The target is C-type lectin superfamily 17 member A, from Mytilus.

Target sequence: MGLIYAVLFAGLYITVSEGCIDGWVQHNDMCYFLSHDKATWYEALAVCSSVFGTLAEPSSADLQNFLVSQIPKNSSFPHQHFKYWIGISDVFKETHWMFISTQQLVSKTFWYPGEPNNNIATGLDNTDEDCVLFNWDGKGSWNDFSCTSRYLFICQKEDADVNVIG

Starting nanobody, numbered sequentially along the chain: QVQLVESGGGLVQAEGSLRLSCLVSGDASNIYAWGWYRQAPGKQREFVARIIVAGYKGYADSVRGRFTISKDNSKKTLYLQMGSLQPEDTAVYYCRLINDGSYWGQGTQVTVSS

Backbone model:
């Protein structure tokens, strides 16, 4: 439940639910959740979908910087960065990086230098799908990795709707 | 523990249609992706179509608009409806399920004559 404002106006109470549910952080009109459990990319997508969201789709430098600011620092191992699945993959067309929610090609990218490595064949066949990890370098850079590997993940969803009791 | 059996392949003339089926038996819980792949002689196995969790579907460019993937959970069957078939669609078609690893069927031959 977000922050509720009660406005007294001629005996009418109007409640406005603002912000994100507990555990989610707001940026603009979206809410983001940084997971505490690791999952495969597919499992992460299912979890985000179960709450009517999807994996985060960082499409701007502003969103990139915001998400980095929300990531806990690894004080025990400062050179090891927490890495998160995001909603970008080539599961629909090999070597073509698409946002999962719209299946549109990603035009503005934030790859770690030298990535993506489009030669990630497993040696038996050319069918392995790759997914995008966020924060490979602690600065939000992207790296491509096997979708069946287990990492933390970031969900996104729209803000709660404003309900007017009238 | 999961077994996949493809069927519906065969010989068809160009511009024809076929419907492939993949019957899933055993414990199919925790499956997050369902797909069709194909392998022509002397070539690597290639992606054709996929359904992933949350219902998203994807297709290889070479088949988009001509092939339709679907599944029927009550019949535990994955389908590939193939239309406007061309000789280059000739291949062995495999179904695949993905969870912690992957499961493959034995394949079904599709041959498209010109």
């Amino acid at each position: 439940m977000g922050l509720i404002y009660a406005v007294l106006f001629a005996g009418l109470y109007i409640t406005v639910s603002e912000g994100c549910i507990d555990g989610w952080v707001q940026h603009n009109d979206m809410c983001y959740f940084l997971s505490h459990d690791k999952a495969t990319w597919y499992e992460a997508l299912a979890v985000c979908s179960s709450v009517f969201g999807t994996l985060a789709e960082p499409s701007s430098a502003d969103l990139q910087n915001f998400l980095v600011s929300q990531i806990p620092k690894n004080s025990s191992f400062p050179h090891q960065h927490f890495k998160y699945w995001i909603g970008i993959s080539d599961v629909f067309k090999e070597t073509h990086w698409m946002f999962i929610s719209t299946q549109q090609l990603v035009s503005k990218t934030f790859w770690y230098p030298g990535e993506p490595n489009n030669n990630i064949a497993t040696g038996l066949d050319n069918t392995d799908e790759d997914c995008v990890l966020f924060n490979w370098d602690g600065k939000g850079s992207w790296n491509d990795f096997s979708c069946t590997s287990r990492y933390l993940f970031i969900c996104q969803k729209e803000d709660a709707d404003v309900n007017v009791i009238g | 523990q999961v077994q996949l059996v493809e069927s519906g392949g065969g010989l068809v003339q160009a511009e024809g249609s076929l419907r492939l089926s993949c019957l899933v038996s055993g414990d199919a819980s925790n499956i997050y992706a369902w797909g069709w792949y194909r392998q022509a002689p002397g070539k690597q196995r290639e992606f054709v179509a996929r359904i992933i969790v949350a219902g998203y579907k994807g297709y290889a460019d070479s088949v988009r608009g001509r092939f339709t993937i679907s599944k029927d959970n009550s019949k535990k069957t994955l389908y590939l409806q193939m239309g406007s078939l061309q000789p280059e669609d000739t291949a062995v078609y495999y179904c695949r399920l993905i969870n912690d690893g992957s499961y493959w069927g034995q394949g079904t031959q599709v041959t498209v004559s010109s």

All structures and mutation effects here come from computation, and none has been measured in the lab.

What happens when the nanobody takes on Y56S and G58L, both in CDR2? The pair is predicted to destabilize the complex severely. In the starting design, the ring of Y56 rests against the target's L45, F92, I100 and S101, while G58 just grazes F92. Serine probably leaves that largely hydrophobic patch uncovered, and leucine may crowd its neighbors, but the variant cannot be placed reliably enough to tell. The starting design remains the running best.

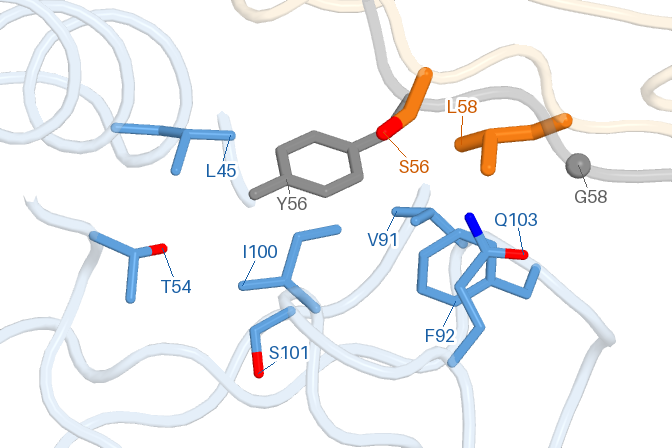
Y56S and G58L near the target's L45, F92 and I100, with old side chains in gray, new ones in orange and target residues in blue. Dashes in these pictures mark polar contacts in a single prediction; the text follows the consensus of the predictions, so the two can differ.

How does D100Y in CDR3 fare? Predicted stability is essentially unchanged, so the mutation is not kept. The nanobody's D100 forms a salt bridge with the target's R150 but also sits near the negative charge of target residue E43. Tyrosine gives up both the attraction and the repulsion and leans against E43, while the nanobody's R50 gains contact with the target's V91. The gains and losses may simply cancel.

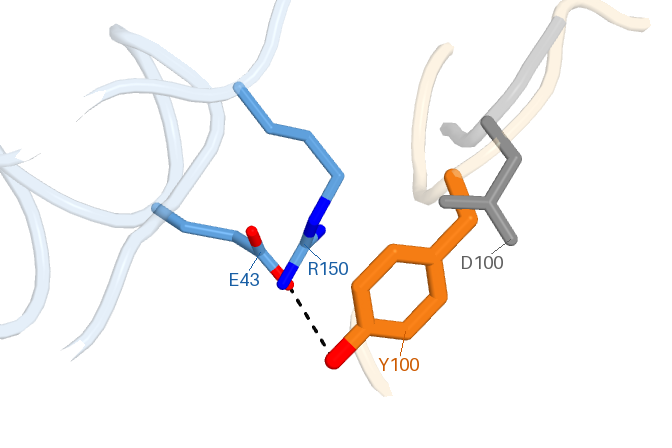
D100Y beside the target's E43 and R150.

What does I52F do in CDR2? It is predicted to destabilize the complex and is dropped. I52 nestles among the target's W41, Y42, L45 and F92. The new contacts are uncertain, but phenylalanine is also hydrophobic, which suggests that size and shape matter here: a broad, rigid ring may not fit where a branched chain does.

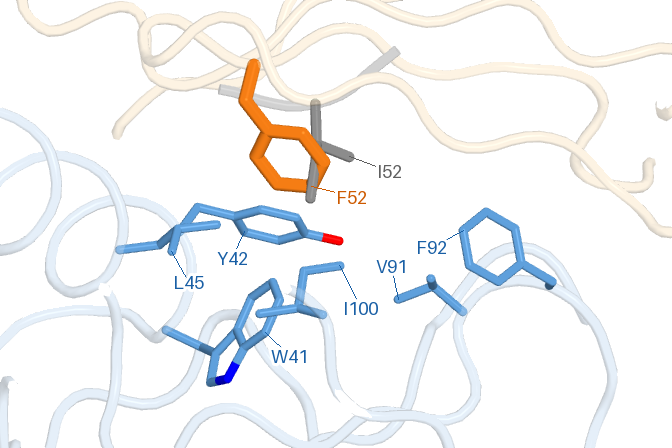
I52F among the target's W41, Y42, L45 and F92.

And if the CDR2 mutations are I52M and Y56R? Strong destabilization is predicted, and neither is retained. Both original residues touch the target's L45 and F92. Methionine is more flexible than isoleucine, and arginine brings a charge to a greasy surface that an aromatic ring had covered. Either could hurt, and no dependable structure emerges to separate them.

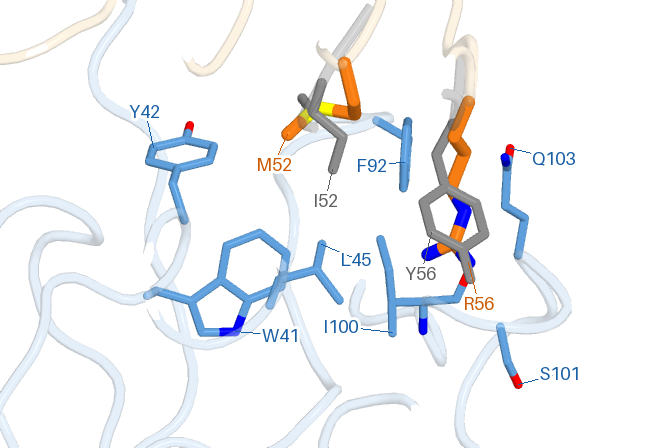
I52M and Y56R, laid onto the earlier design's pose, near the target's W41, L45, F92 and I100.

What about changing two CDR2 neighbors, with I52K and V53F? This candidate is predicted to destabilize the complex greatly and is set aside. I52 normally meets the target's aromatic cluster, and V53 lies against the target's L45 and A46. Burying a lysine there would probably be costly, and phenylalanine may be too large for valine's space, though the modelled pose is too uncertain to confirm either idea.

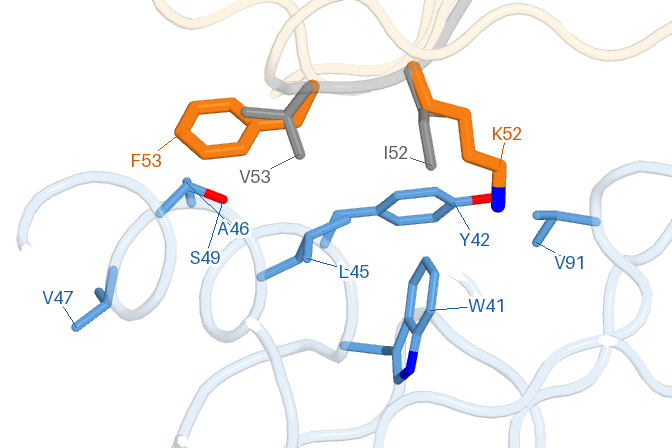
I52K and V53F, overlaid on the earlier design's pose, with the target's W41, Y42, L45 and A46.

How does the complex respond to Y32I in CDR1 with K57R in CDR2? It is predicted to be sharply destabilized, so the running best stands. Y32 lies against Y42 and E43 on a target helix, and K57 hydrogen-bonds through its backbone to the target's Q103. The variant has no trustworthy pose. Since arginine preserves both the backbone and the charge, losing the tyrosine ring seems the likelier cause.

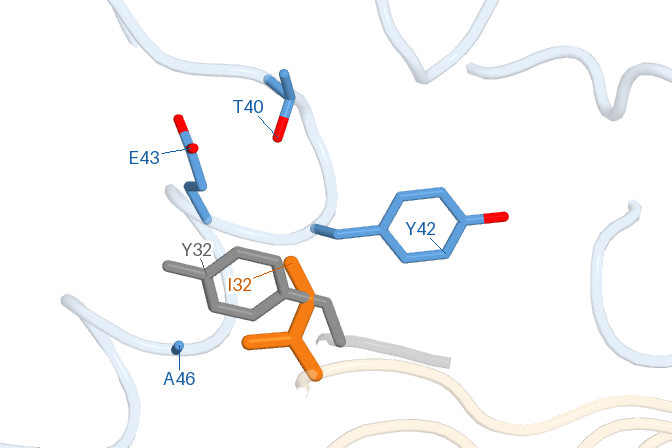
Y32I next to the target's T40, Y42 and E43.

What comes of pairing Y32R in CDR1 with R96Y in CDR3? Together they are predicted to destabilize the complex heavily, and both are discarded. Besides removing the ring at position 32, this candidate takes away R96's salt bridge to the target's E129 and its hydrogen bond to the backbone of target residue T127. Tyrosine cannot offer that acidic loop a positive charge, which may contribute, but where the new side chains settle is unresolved.

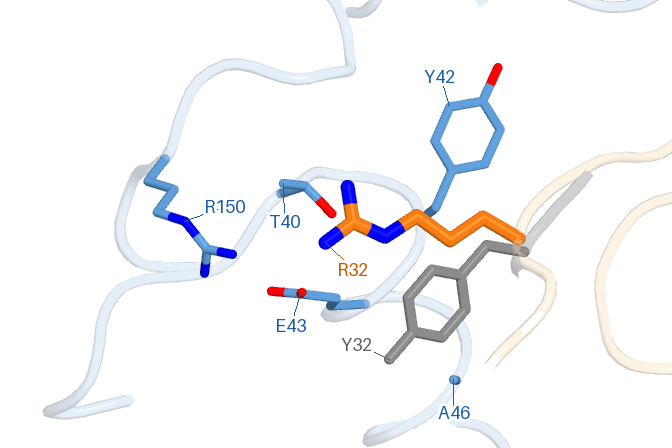
Y32R, laid onto the earlier design's pose, near the target's Y42, E43 and R150.

Does D100F in CDR3 make a difference? It is predicted to leave stability about where it was, and aspartate stays. Phenylalanine makes no lasting contact with the target, so both the salt bridge to R150 and the repulsion from E43 disappear. As with tyrosine, the result suggests that the nanobody's D100 contributes little on balance.

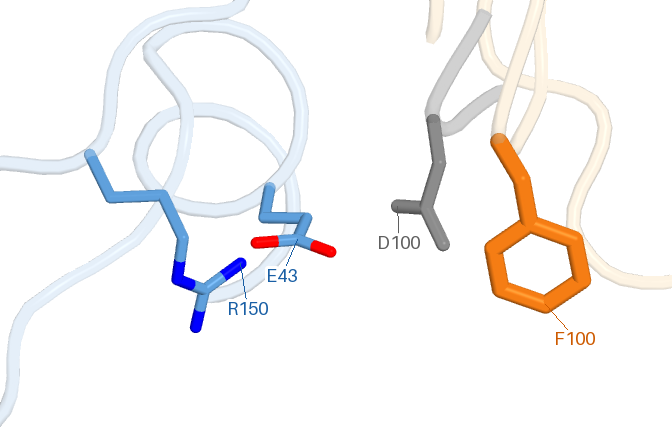
D100F with the target's E43 and R150.

What if K57R is combined with Y59F, also in CDR2? The prediction shows no appreciable change in stability, and the pair is not carried forward. R57 only brushes the target's F92 and Q103, without the earlier backbone hydrogen bond, and F59 skims F92 much as tyrosine did. That K57R is tolerated here adds to the suspicion that Y32I drove the earlier loss.

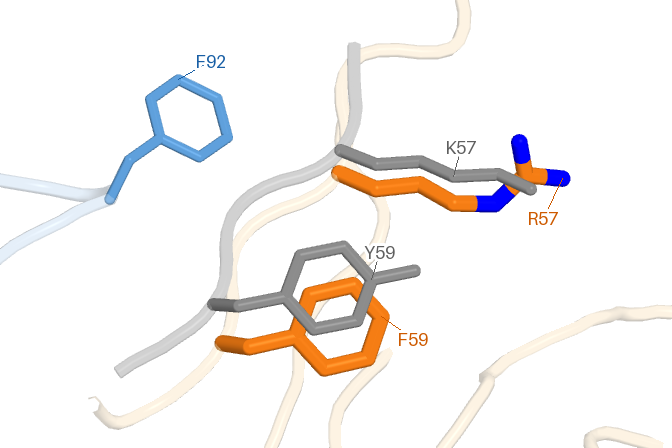
K57R and Y59F near the target's F92.

How do V53I and Y56V work together in CDR2? They are predicted to destabilize the complex, leaving the running best as it was. I53 keeps valine's contacts with the target's L45 and A46 and also reaches Y42. V56 still meets the target's F92 and I100 but loses L45 and S101. A plausible reading is that the added reach at position 53 cannot repay the loss of a broad ring at 56.

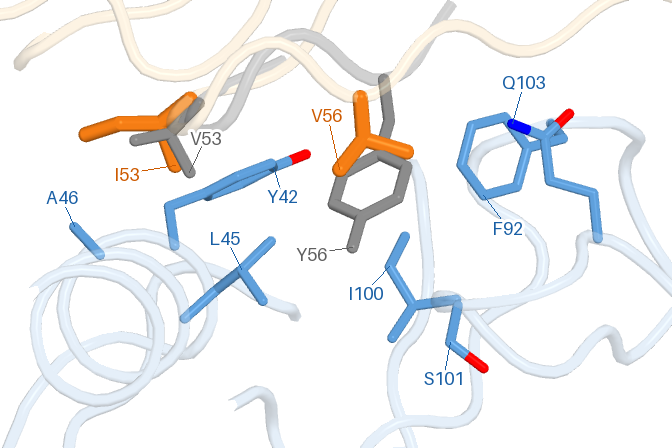
V53I and Y56V against the target's Y42, L45, F92 and I100.

What is the effect of two charged residues in CDR2, Y56D and Y59R? A large destabilization is predicted, so neither is adopted. Y56 covers the patch around the target's L45, F92 and I100, whereas Y59 hardly reaches F92. The new arrangement cannot be modelled with confidence, but a short, charged aspartate looks poorly suited to that nonpolar surface.

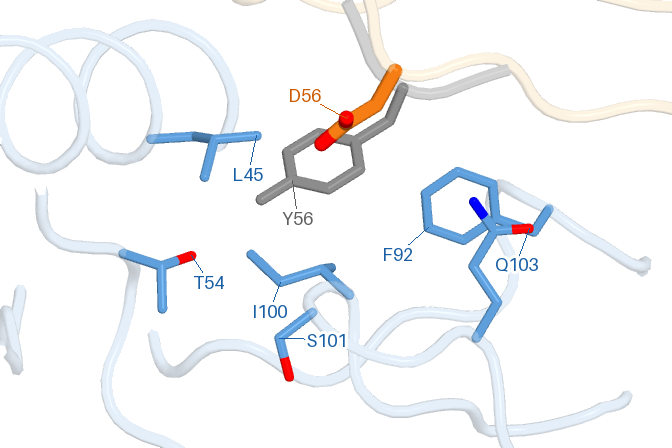
Y56D facing the target's L45, F92, I100 and S101.

Where do A28P in CDR1 and A54L in CDR2 lead? The pair is predicted to stabilize the complex, and this candidate becomes the running best. A54 only grazed the target's S49, while leucine settles against both S49 and L45. Position 28 has no steady contact before or after.

The wider interface shifts too. The nanobody's Y32 gains contact with target T40, its F47 meets target E94, and its Y59 forms a backbone-to-backbone hydrogen bond with target F92. Meanwhile I52, V53 and Y56 lose their contacts with the target's F92, A46 and S101, respectively. Leucine may help by covering more of the helix, and proline may stiffen CDR1, but their contributions cannot be separated.

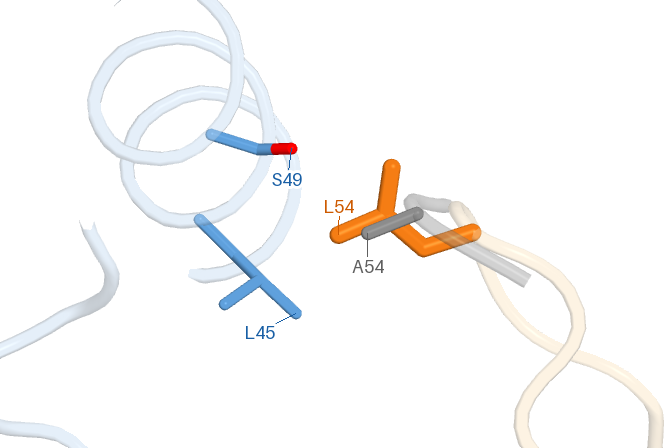
A54L beside the target's L45 and S49.

How do Y32R and R96Y behave on this new background? Once again they are predicted to destabilize the complex severely, and they are left behind. In the running best, Y32 touches the target's T40, Y42 and E43 and hydrogen-bonds to E43, while R96 now pairs with the target's D128. The variant again lacks a reliable pose, and the repeat suggests that at least one of these two residues is an important anchor.

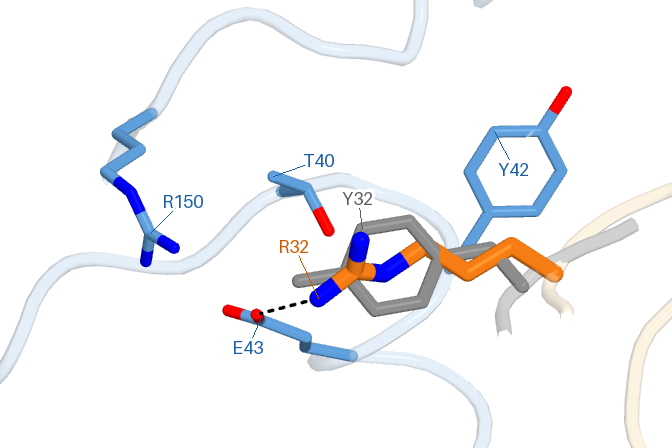
Y32R near the target's T40, Y42, E43 and R150.

What does I98L change in CDR3? This mutation is predicted to stabilize the complex and joins the running best. Isoleucine made only glancing contact with the target's E129 and T148, whereas leucine sits against Y42 and T148. The two side chains contain the same atoms, so the gain probably comes from shape, with leucine's branch lying one carbon farther from the backbone.

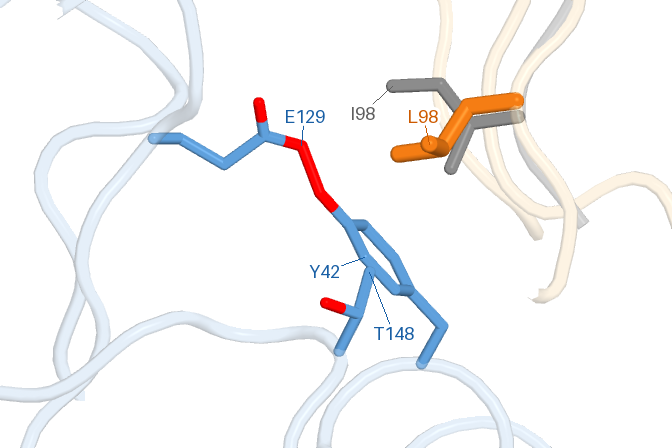
I98L among the target's Y42, E129 and T148.

And what of S29G in CDR1 with Y59V in CDR2? The complex is predicted to be stabilized, and both mutations are kept. Neither serine nor glycine at 29 makes a steady target contact, and V59 preserves the backbone hydrogen bond to the target's F92. The nanobody's R64 actually loses its hydrogen bond to the F92 backbone and its contact with target K93. The contacts do not explain this gain.

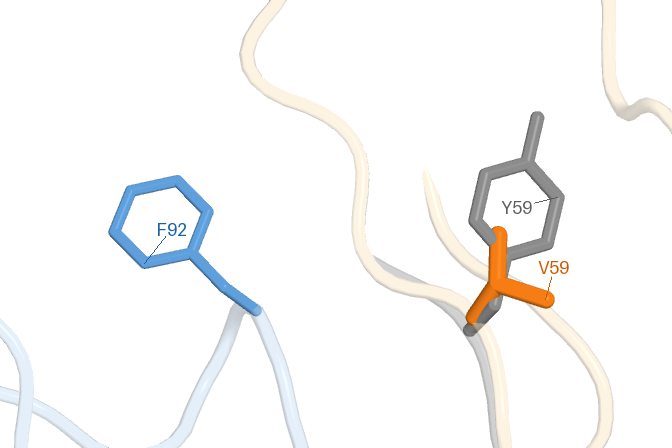
Y59V next to the target's F92.

The best design overall carries A28P, S29G, A54L, Y59V and I98L, which together are predicted to stabilize the complex greatly relative to the start.

Final sequence: QVQLVESGGGLVQAEGSLRLSCLVSGDPGNIYAWGWYRQAPGKQREFVARIIVLGYKGVADSVRGRFTISKDNSKKTLYLQMGSLQPEDTAVYYCRLLNDGSYWGQGTQVTVSS

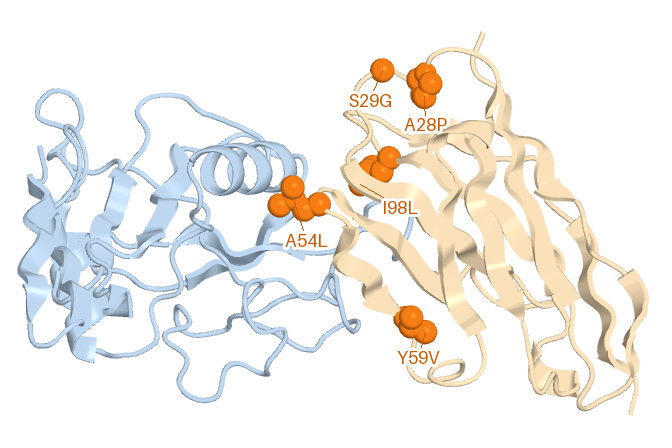
The whole final complex, with the target in pale blue, the nanobody in pale orange and the side chains that differ from the start as orange spheres.

Against this target, the predictions favor well-fitted hydrophobic side chains over the helix bearing W41, Y42 and L45 and the nearby loop residues V91, F92 and I100. The nanobody supplies them with a branched isoleucine at 52, valine at 53 and a broad tyrosine at 56. Leucine at 98 reaches the target's Y42 and T148 and is the only gain traced to a single mutation. Leucine at 54, which arrived as part of a pair, extends the coverage to the target's S49.

Around that core, the favored design offers polar partners. Its Y32 lays a ring against the helix and hydrogen-bonds to target E43. Its R50 and R96 bring positive charge to the target's E94, E129 and D128, and its D61 pairs with target K93. Framework residues Y37 and Q44 hydrogen-bond to the target's T127 and N126, although they, like R50 and D61, were never varied. Nanobody position 59 bonds through its backbone and needs no ring, and position 100 accepts aspartate or an aromatic residue about equally.

The predictions argue against a bulky ring at nanobody position 52. With the caution that these mutations came in pairs, they also disfavor charge at 52 or 56, a smaller side chain at 56, and giving up Y32 or R96.